The binding site on this EthD domain-containing protein poses a problem of mixed chemistry. Hydrophobic side chains from its helices and strands lie beside glutamines and glutamates, so a binder must cover nonpolar surface while leaving polar groups either paired or open to water. The binder here is a 118-residue nanobody (VHH), and both chains are numbered sequentially, without an antibody numbering scheme.

Target sequence: MTKAMFTLYRRTDMSGDQFRDYWQNTHALIAVKMPGLKKYVQNHALATEEGEPPIAGIAEVYFDSVETMQDALSSPEGEAAIADLQNFTDAEKTTTVVVDEVEVV

Starting binder sequence: QVQLVETGGGLVQPGGSLKLSCAASGSKIILWNMGWYRQAPGKQRELVATMYFDGSTKSEDSVKGRFTISRDNAKNTVYLQMNSLKPEDTAVYYCNAESFLDPDVEYWGQGTQVTVSS

A model of the two together, with the target as the first chain:
């Protein structure tokens, strides 16, 4: 199964709580509409004694193949999900990796 | 496999405006971070503006407030609106596409000349 992992950074004009709330309660409803999406996982970074971590979270989107992933991301629903990232993330800092997941246990 | 073709360059007086276009083929621009660069005679190519894959934008300090990057996903085209042009803006302007899924993959257009002169 093919997975893309998005390392997300919070916009400087948002609090950590605003970022987490928007991602979980607003963005998620948009993202899950992508065609062929098999699984969507949000990894919310935990705040520490030093405050909000530099990486705010990691999004994981699962598809059957790279081709299915590219079709989904370029669909109208994919375009909406991608465009919505600008409402809570800093795209300049966002990094992406496409991986082949190996479950060891 | 991706081709980028810039148009819209030309000669303009100081204070004037131009709009550059970068038509892409071979892939949808929503899968790329799109950029405009420029290279003045005798200088190194420098970044001017970026359209990130999510539609957010950044204009560099030297052109902030004067140049605006935009896109039309249906036409698969990225634009650079250039206002309040100065002689210092004279350069060849290049379109760039960098894959956000594989950052080692990028493409360049052949460039379009912009000349700001009285």

Every binding outcome is a prediction from a modeled interface, and the structures too are computed rather than measured.

At the start, binder CDR1 residues Lys28, Ile30 and Leu31 together cover target Leu73, Ser74, Glu79 and Ile82. In CDR2, Tyr52 lies against target Ala91 and Glu92, Phe53 against Phe6, Ile82, Leu85 and Thr94, and Asp54 against Ile82 and Gln86. In CDR3, Phe100 meets target Phe6, and Leu101 meets Leu73 and Val98. Each variant is compared with the reference, the best design so far, and its substitutions are carried forward only if it improves on that design.

With K28Q/D54V/S56F in place, the binder is predicted to underperform the reference by a wide margin. In the reference, binder Lys28 rests on target Ser74, Asp54 hydrogen-bonds with target Gln86, and Ser56 only grazes the surface. The variant cannot be placed reliably, so its contacts are unknown. Valine removes a polar side chain and phenylalanine adds bulk nearby, but no single substitution can be blamed.

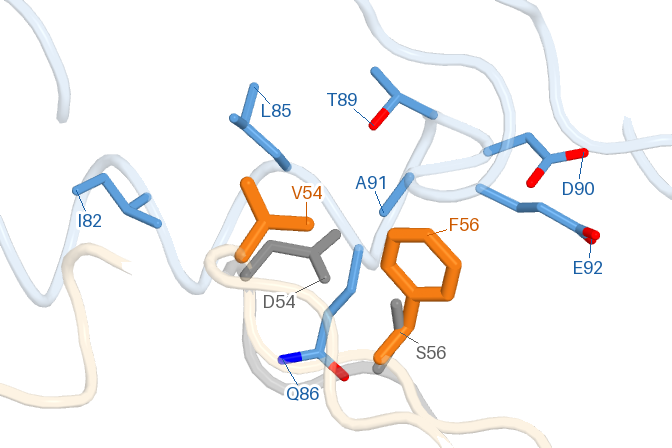
D54V and S56F overlaid on the reference pose, with old side chains gray, new ones orange and target residues, including Ile82, Gln86 and Ala91, blue. These views use one predicted model apiece and draw its polar contacts as dashes; the text goes by what most predictions agree on, which may be fewer bonds.

If K28H were made alone, predicted binding would be severely compromised. A flexible cation against target Ser74 becomes a shorter, mostly neutral ring, and no trustworthy pose emerges. That modest original contact does not explain so large an effect.

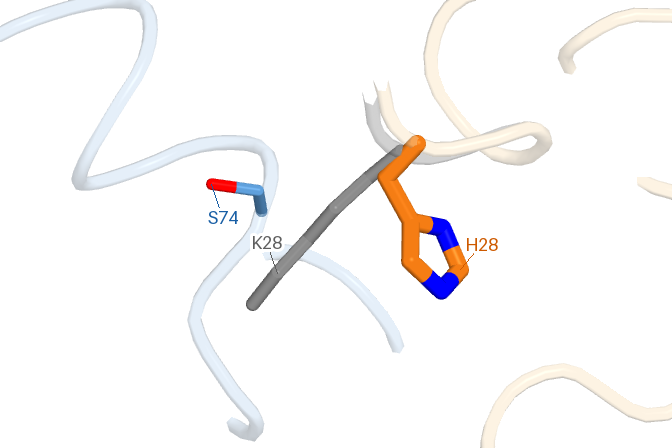
K28H overlaid on the reference pose beside target Ser74.

The predicted effect of W32Y/Y52F/F100M on binding, judged against the reference, is a large improvement. Binder position 32 makes no lasting target contact before or after. Phe52 keeps the tyrosine's packing against target Ala91 and Glu92, suggesting that the hydroxyl is dispensable, and Met100 takes over the contact with target Phe6. Binder Asp54 additionally reaches target Ala91. These small shifts hardly account for the size of the gain, which belongs to the three substitutions jointly. The variant becomes the reference.

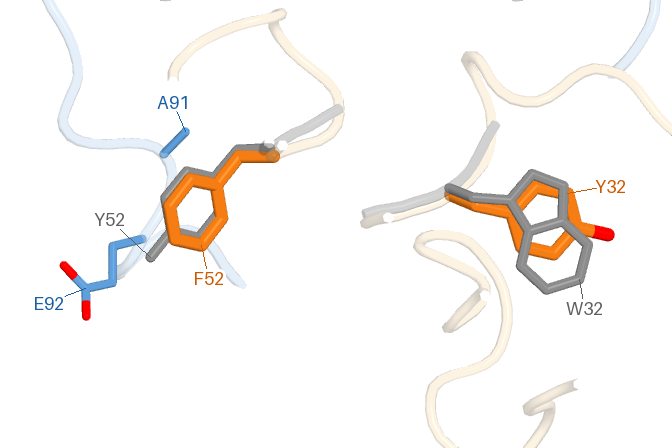
Y52F and W32Y, shown with target Ala91 and Glu92.

Relative to the reference, L31F/F52V/D54G greatly weakens the modeled association. Binder Leu31, which lies on target Gln70 and Leu73, is enlarged, while the ring covering target Ala91 and Glu92 and the aspartate engaging target Gln86 are both removed. With no dependable pose for the variant, crowding in CDR1 and lost packing in CDR2 remain only possibilities.

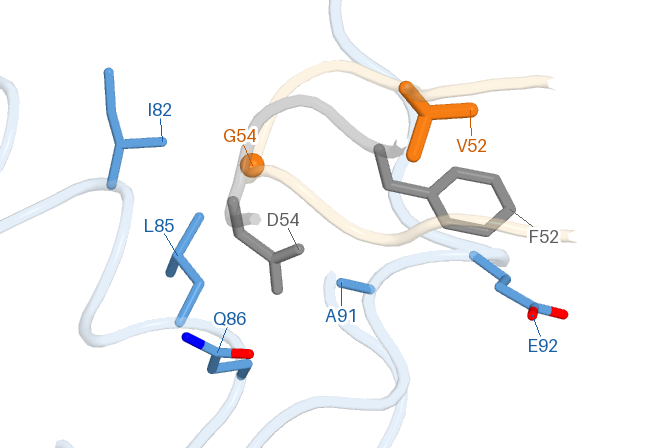
D54G and F52V, shown with target Ile82, Gln86, Ala91 and Glu92.

Owing to Y32W/D54T/M100L, the complex is predicted to weaken. Binder position 32 still has no stable contact. Thr54 touches target Gln86 but lacks the aspartate's hydrogen bonds and wider packing, and Leu100 merely brushes target Thr94 and Thr96 where methionine meets Phe6. CDR1 contacts also rearrange, with binder Leu31 trading target Gln70 for Phe6 and Ile82, which suggests that the binder sits differently as a whole.

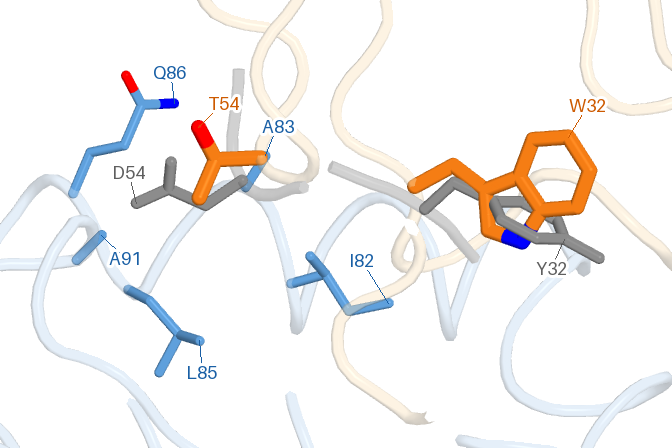
D54T and Y32W, shown with target Ile82, Gln86 and Ala91.

With M100L alone in place, the binder is predicted to outbind the reference. Here leucine keeps the contact with target Phe6 and adds Thr96, while binder Phe53 gains target Ala91. A branched, less flexible side chain plausibly fits this strand surface better than methionine. The preceding loss therefore seems to arise from the accompanying substitutions or from the combination. M100L is carried into the new reference.

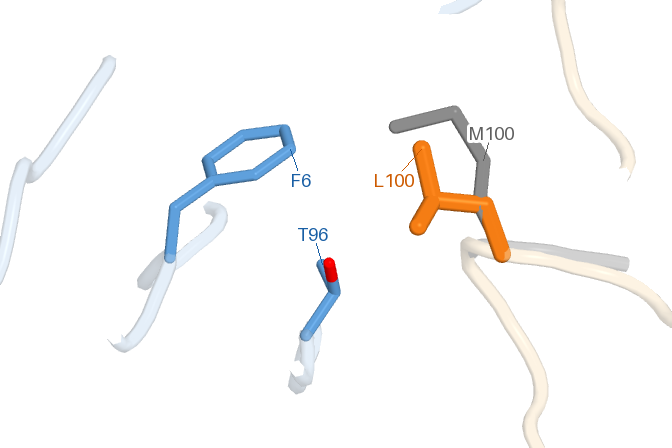
M100L beside target Phe6 and Thr96.

If L101R were made, binding would be expected to suffer greatly. Binder Leu101 sits against target Met69, Leu73 and Val98, a wholly nonpolar patch. The variant has no well-defined pose, probably because arginine's charged group would have to shed water there without finding a partner.

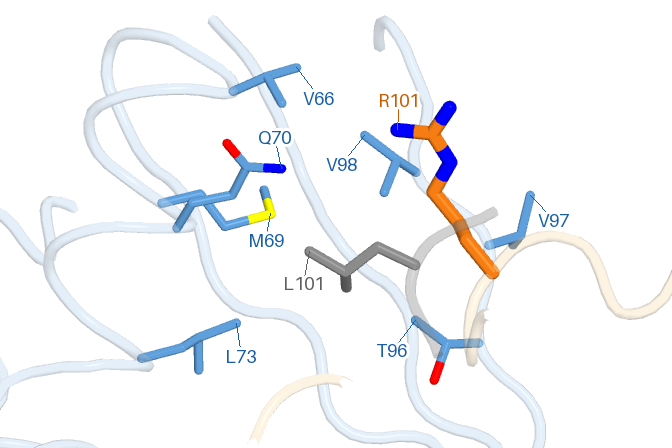
L101R overlaid on the reference pose near target Met69, Leu73 and Val98.

The computed effect of S56N/L100T/L101I on binding is a large reduction. In the reference, binder Ser56 touches target Gln86, and the two CDR3 leucines span target Phe6, Thr96, Met69, Leu73 and Val98. Threonine and isoleucine both branch next to the backbone and may fit this surface poorly, but the variant's placement is uncertain and the three effects cannot be separated.

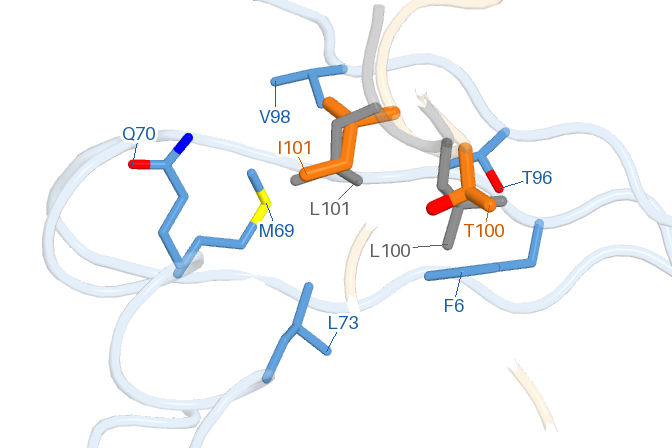
L101I and L100T, shown with target Phe6, Met69, Leu73, Thr96 and Val98.

Relative to the reference, L31F weakens the predicted association. Phenylalanine meets target Gln70 and Leu73 just as leucine does, yet binder Ile30, Asp54 and Ser56 lose their respective contacts with target Ile82, Ala91 and Gln86. The larger ring seems to be accommodated locally at the expense of the fit elsewhere.

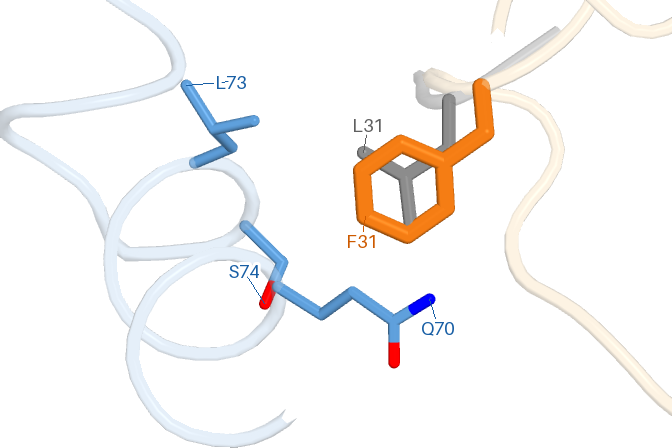
L31F beside target Gln70, Leu73 and Ser74.

Owing to D54T, the modeled complex weakens. Threonine keeps the hydrogen bond from the binder backbone to target Gln86 and adds one to the backbone of target Ala91, but gives up packing against Ile82 and Gln86. Binder Phe52 and Phe53 also lose target Ala91, and Ser56 loses Gln86. The new hydrogen bond, with some packing gained elsewhere, apparently does not repay these losses along CDR2.

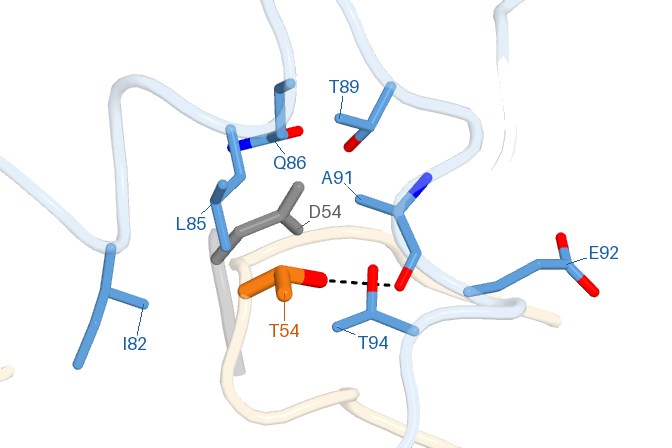
D54T among target Ile82, Leu85, Gln86 and Ala91.

With L100P in place, the binder is predicted to fall far short of the reference. Leucine reaches target Phe6 and Thr96, whereas the proline variant yields no reliable pose. Proline has less reach and restricts the backbone, so it may both withdraw packing and distort CDR3.

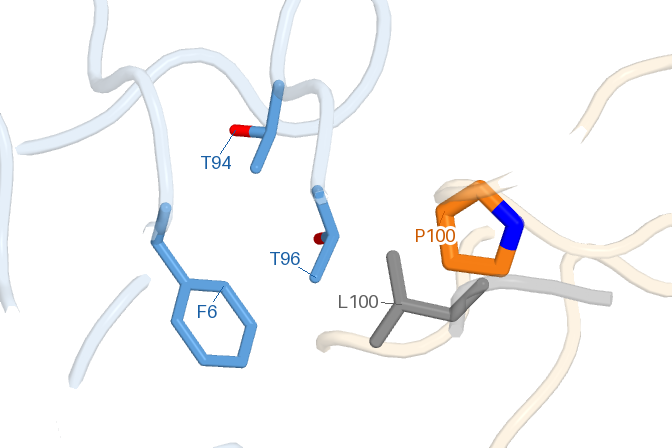
L100P overlaid on the reference pose near target Phe6, Thr94 and Thr96.

If L31S were made, computed binding would drop sharply. The small, polar serine holds no persistent contact where leucine covers target Gln70 and Leu73, and more distant contacts lapse, including that of binder Leu100 with target Phe6. Together with L31F, this suggests that position 31 needs a hydrophobic side chain of intermediate size.

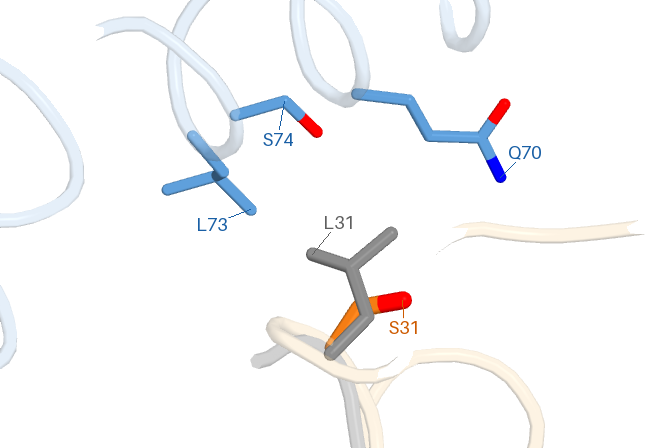
L31S, shown with target Gln70, Leu73 and Ser74.

The predicted effect of L101P, judged against the reference, is a large reduction in binding. Proline touches target Thr96 in place of Met69, Leu73 and Val98, and the neighboring binder Leu100 loses target Phe6. Withdrawal from the hydrophobic patch, perhaps with a change in loop shape, is the likely cause.

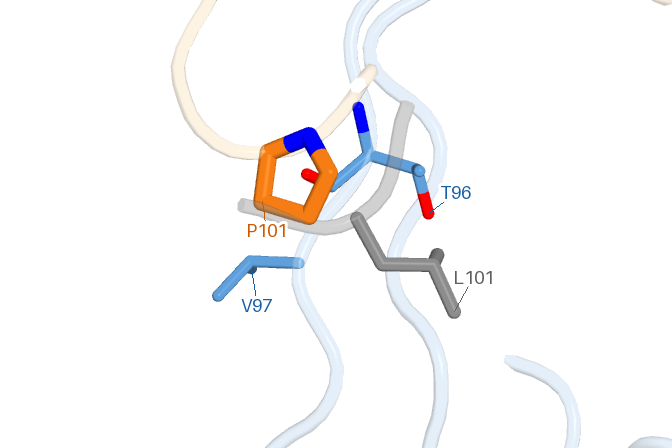
L101P near target Thr96 and Val97, with the reference binder overlaid on the variant's pose.

Relative to the reference, S56Y/K58N/L101F greatly weakens the computed association. Binder Tyr56 exchanges serine's contact with target Gln86 for packing on Ala91 and Glu92 and a hydrogen bond to the latter. Phe101 keeps leucine's partners and adds target Gln70. However, Asn58 loses lysine's salt bridge to target Glu92, and binder Phe52 leaves Ala91 and Glu92. The new contacts may be poor compensation for the charge pair and the ring packing, although no substitution is isolated here.

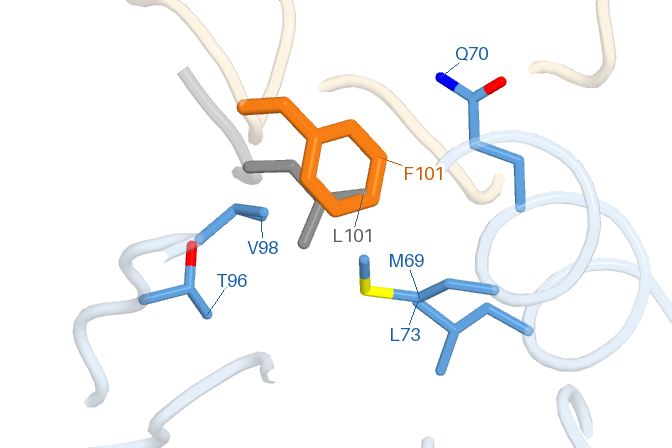
L101F among target Met69, Gln70, Leu73 and Val98.

Owing to I30L/G55N/L101H, the complex is expected to weaken severely. In the reference, binder Ile30 lies across target Ser74, Glu79 and Ile82, and Gly55 scarcely reaches target Gln86. The variant's contacts cannot be assigned with confidence. A polar histidine facing target Met69, Leu73 and Val98 would fit the result for L101R, but either of the other substitutions could contribute.

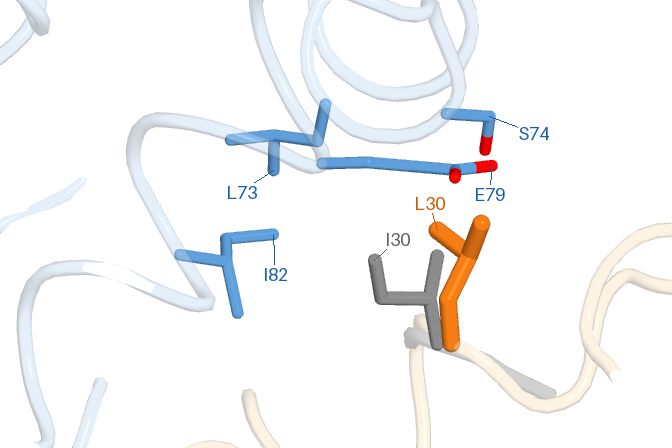
I30L overlaid on the reference pose near target Leu73, Ser74, Glu79 and Ile82.

With D54G in place, the binder is predicted to bind far less well than the reference. Aspartate packs against target Ile82, Gln86 and Ala91, whereas glycine only skims Ile82, Ala83 and Gln86 and loses the backbone hydrogen bond. Binder Phe53 trades target Ala91 for Phe6, and Ser56 loses Gln86. Removing the side chain probably both reduces packing and loosens the loop.

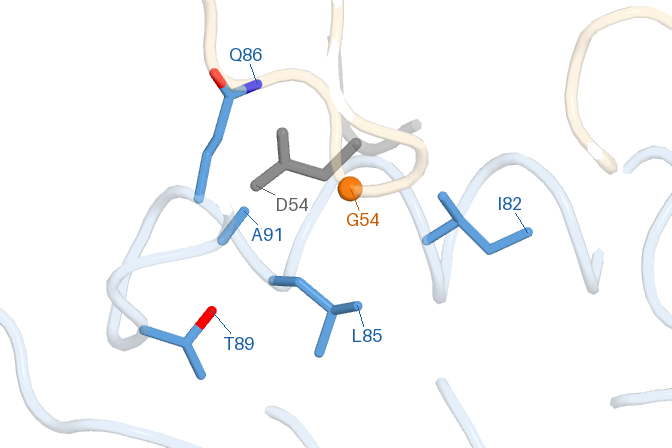
D54G, shown with target Ile82, Leu85, Gln86 and Ala91.

The best design overall is the M100L variant, which differs from the start by W32Y/Y52F/F100L. It is predicted to bind far better than the starting nanobody, and its interface is modeled with confidence.

Final binder sequence: QVQLVETGGGLVQPGGSLKLSCAASGSKIILYNMGWYRQAPGKQRELVATMFFDGSTKSEDSVKGRFTISRDNAKNTVYLQMNSLKPEDTAVYYCNAESLLDPDVEYWGQGTQVTVSS

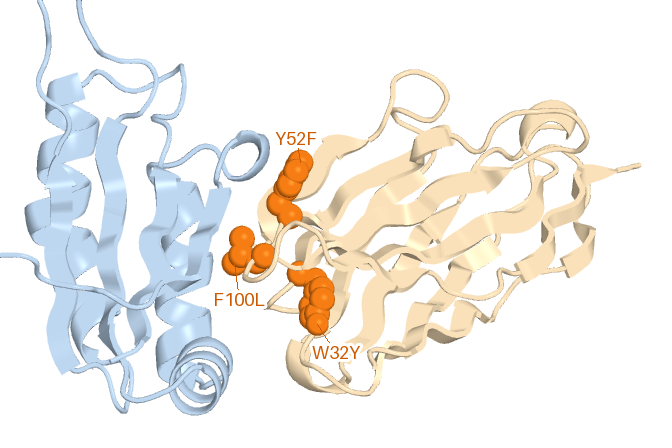
The final complex, with the target pale blue, the binder pale orange and the side chains changed by W32Y/Y52F/F100L as orange spheres.

The predictions favor medium-sized aliphatic side chains at three binder positions: Leu31 against target Gln70 and Leu73, Leu100 against Phe6 and Thr96, and Leu101 against Met69, Leu73 and Val98. At binder position 54 they prefer aspartate to threonine or glycine, packed against target Ile82, Gln86 and Ala91 with its backbone hydrogen-bonded to Gln86. They also favor keeping binder Lys28 by target Ser74, although only histidine is compared with it in isolation. Binder Tyr32 and Phe52, Ile30 on the helical surface, and the salt bridge from Lys58 to target Glu92 are supported only by combined substitutions, while binder Phe53 covers target Ile82 and Leu85 but is never varied. The predictions argue against proline at 100 or 101, a positive charge at 101, and either a larger ring or a small polar residue at 31. More broadly, they favor side chains that let all three loops stay seated over those that gain a local contact at their neighbors' expense.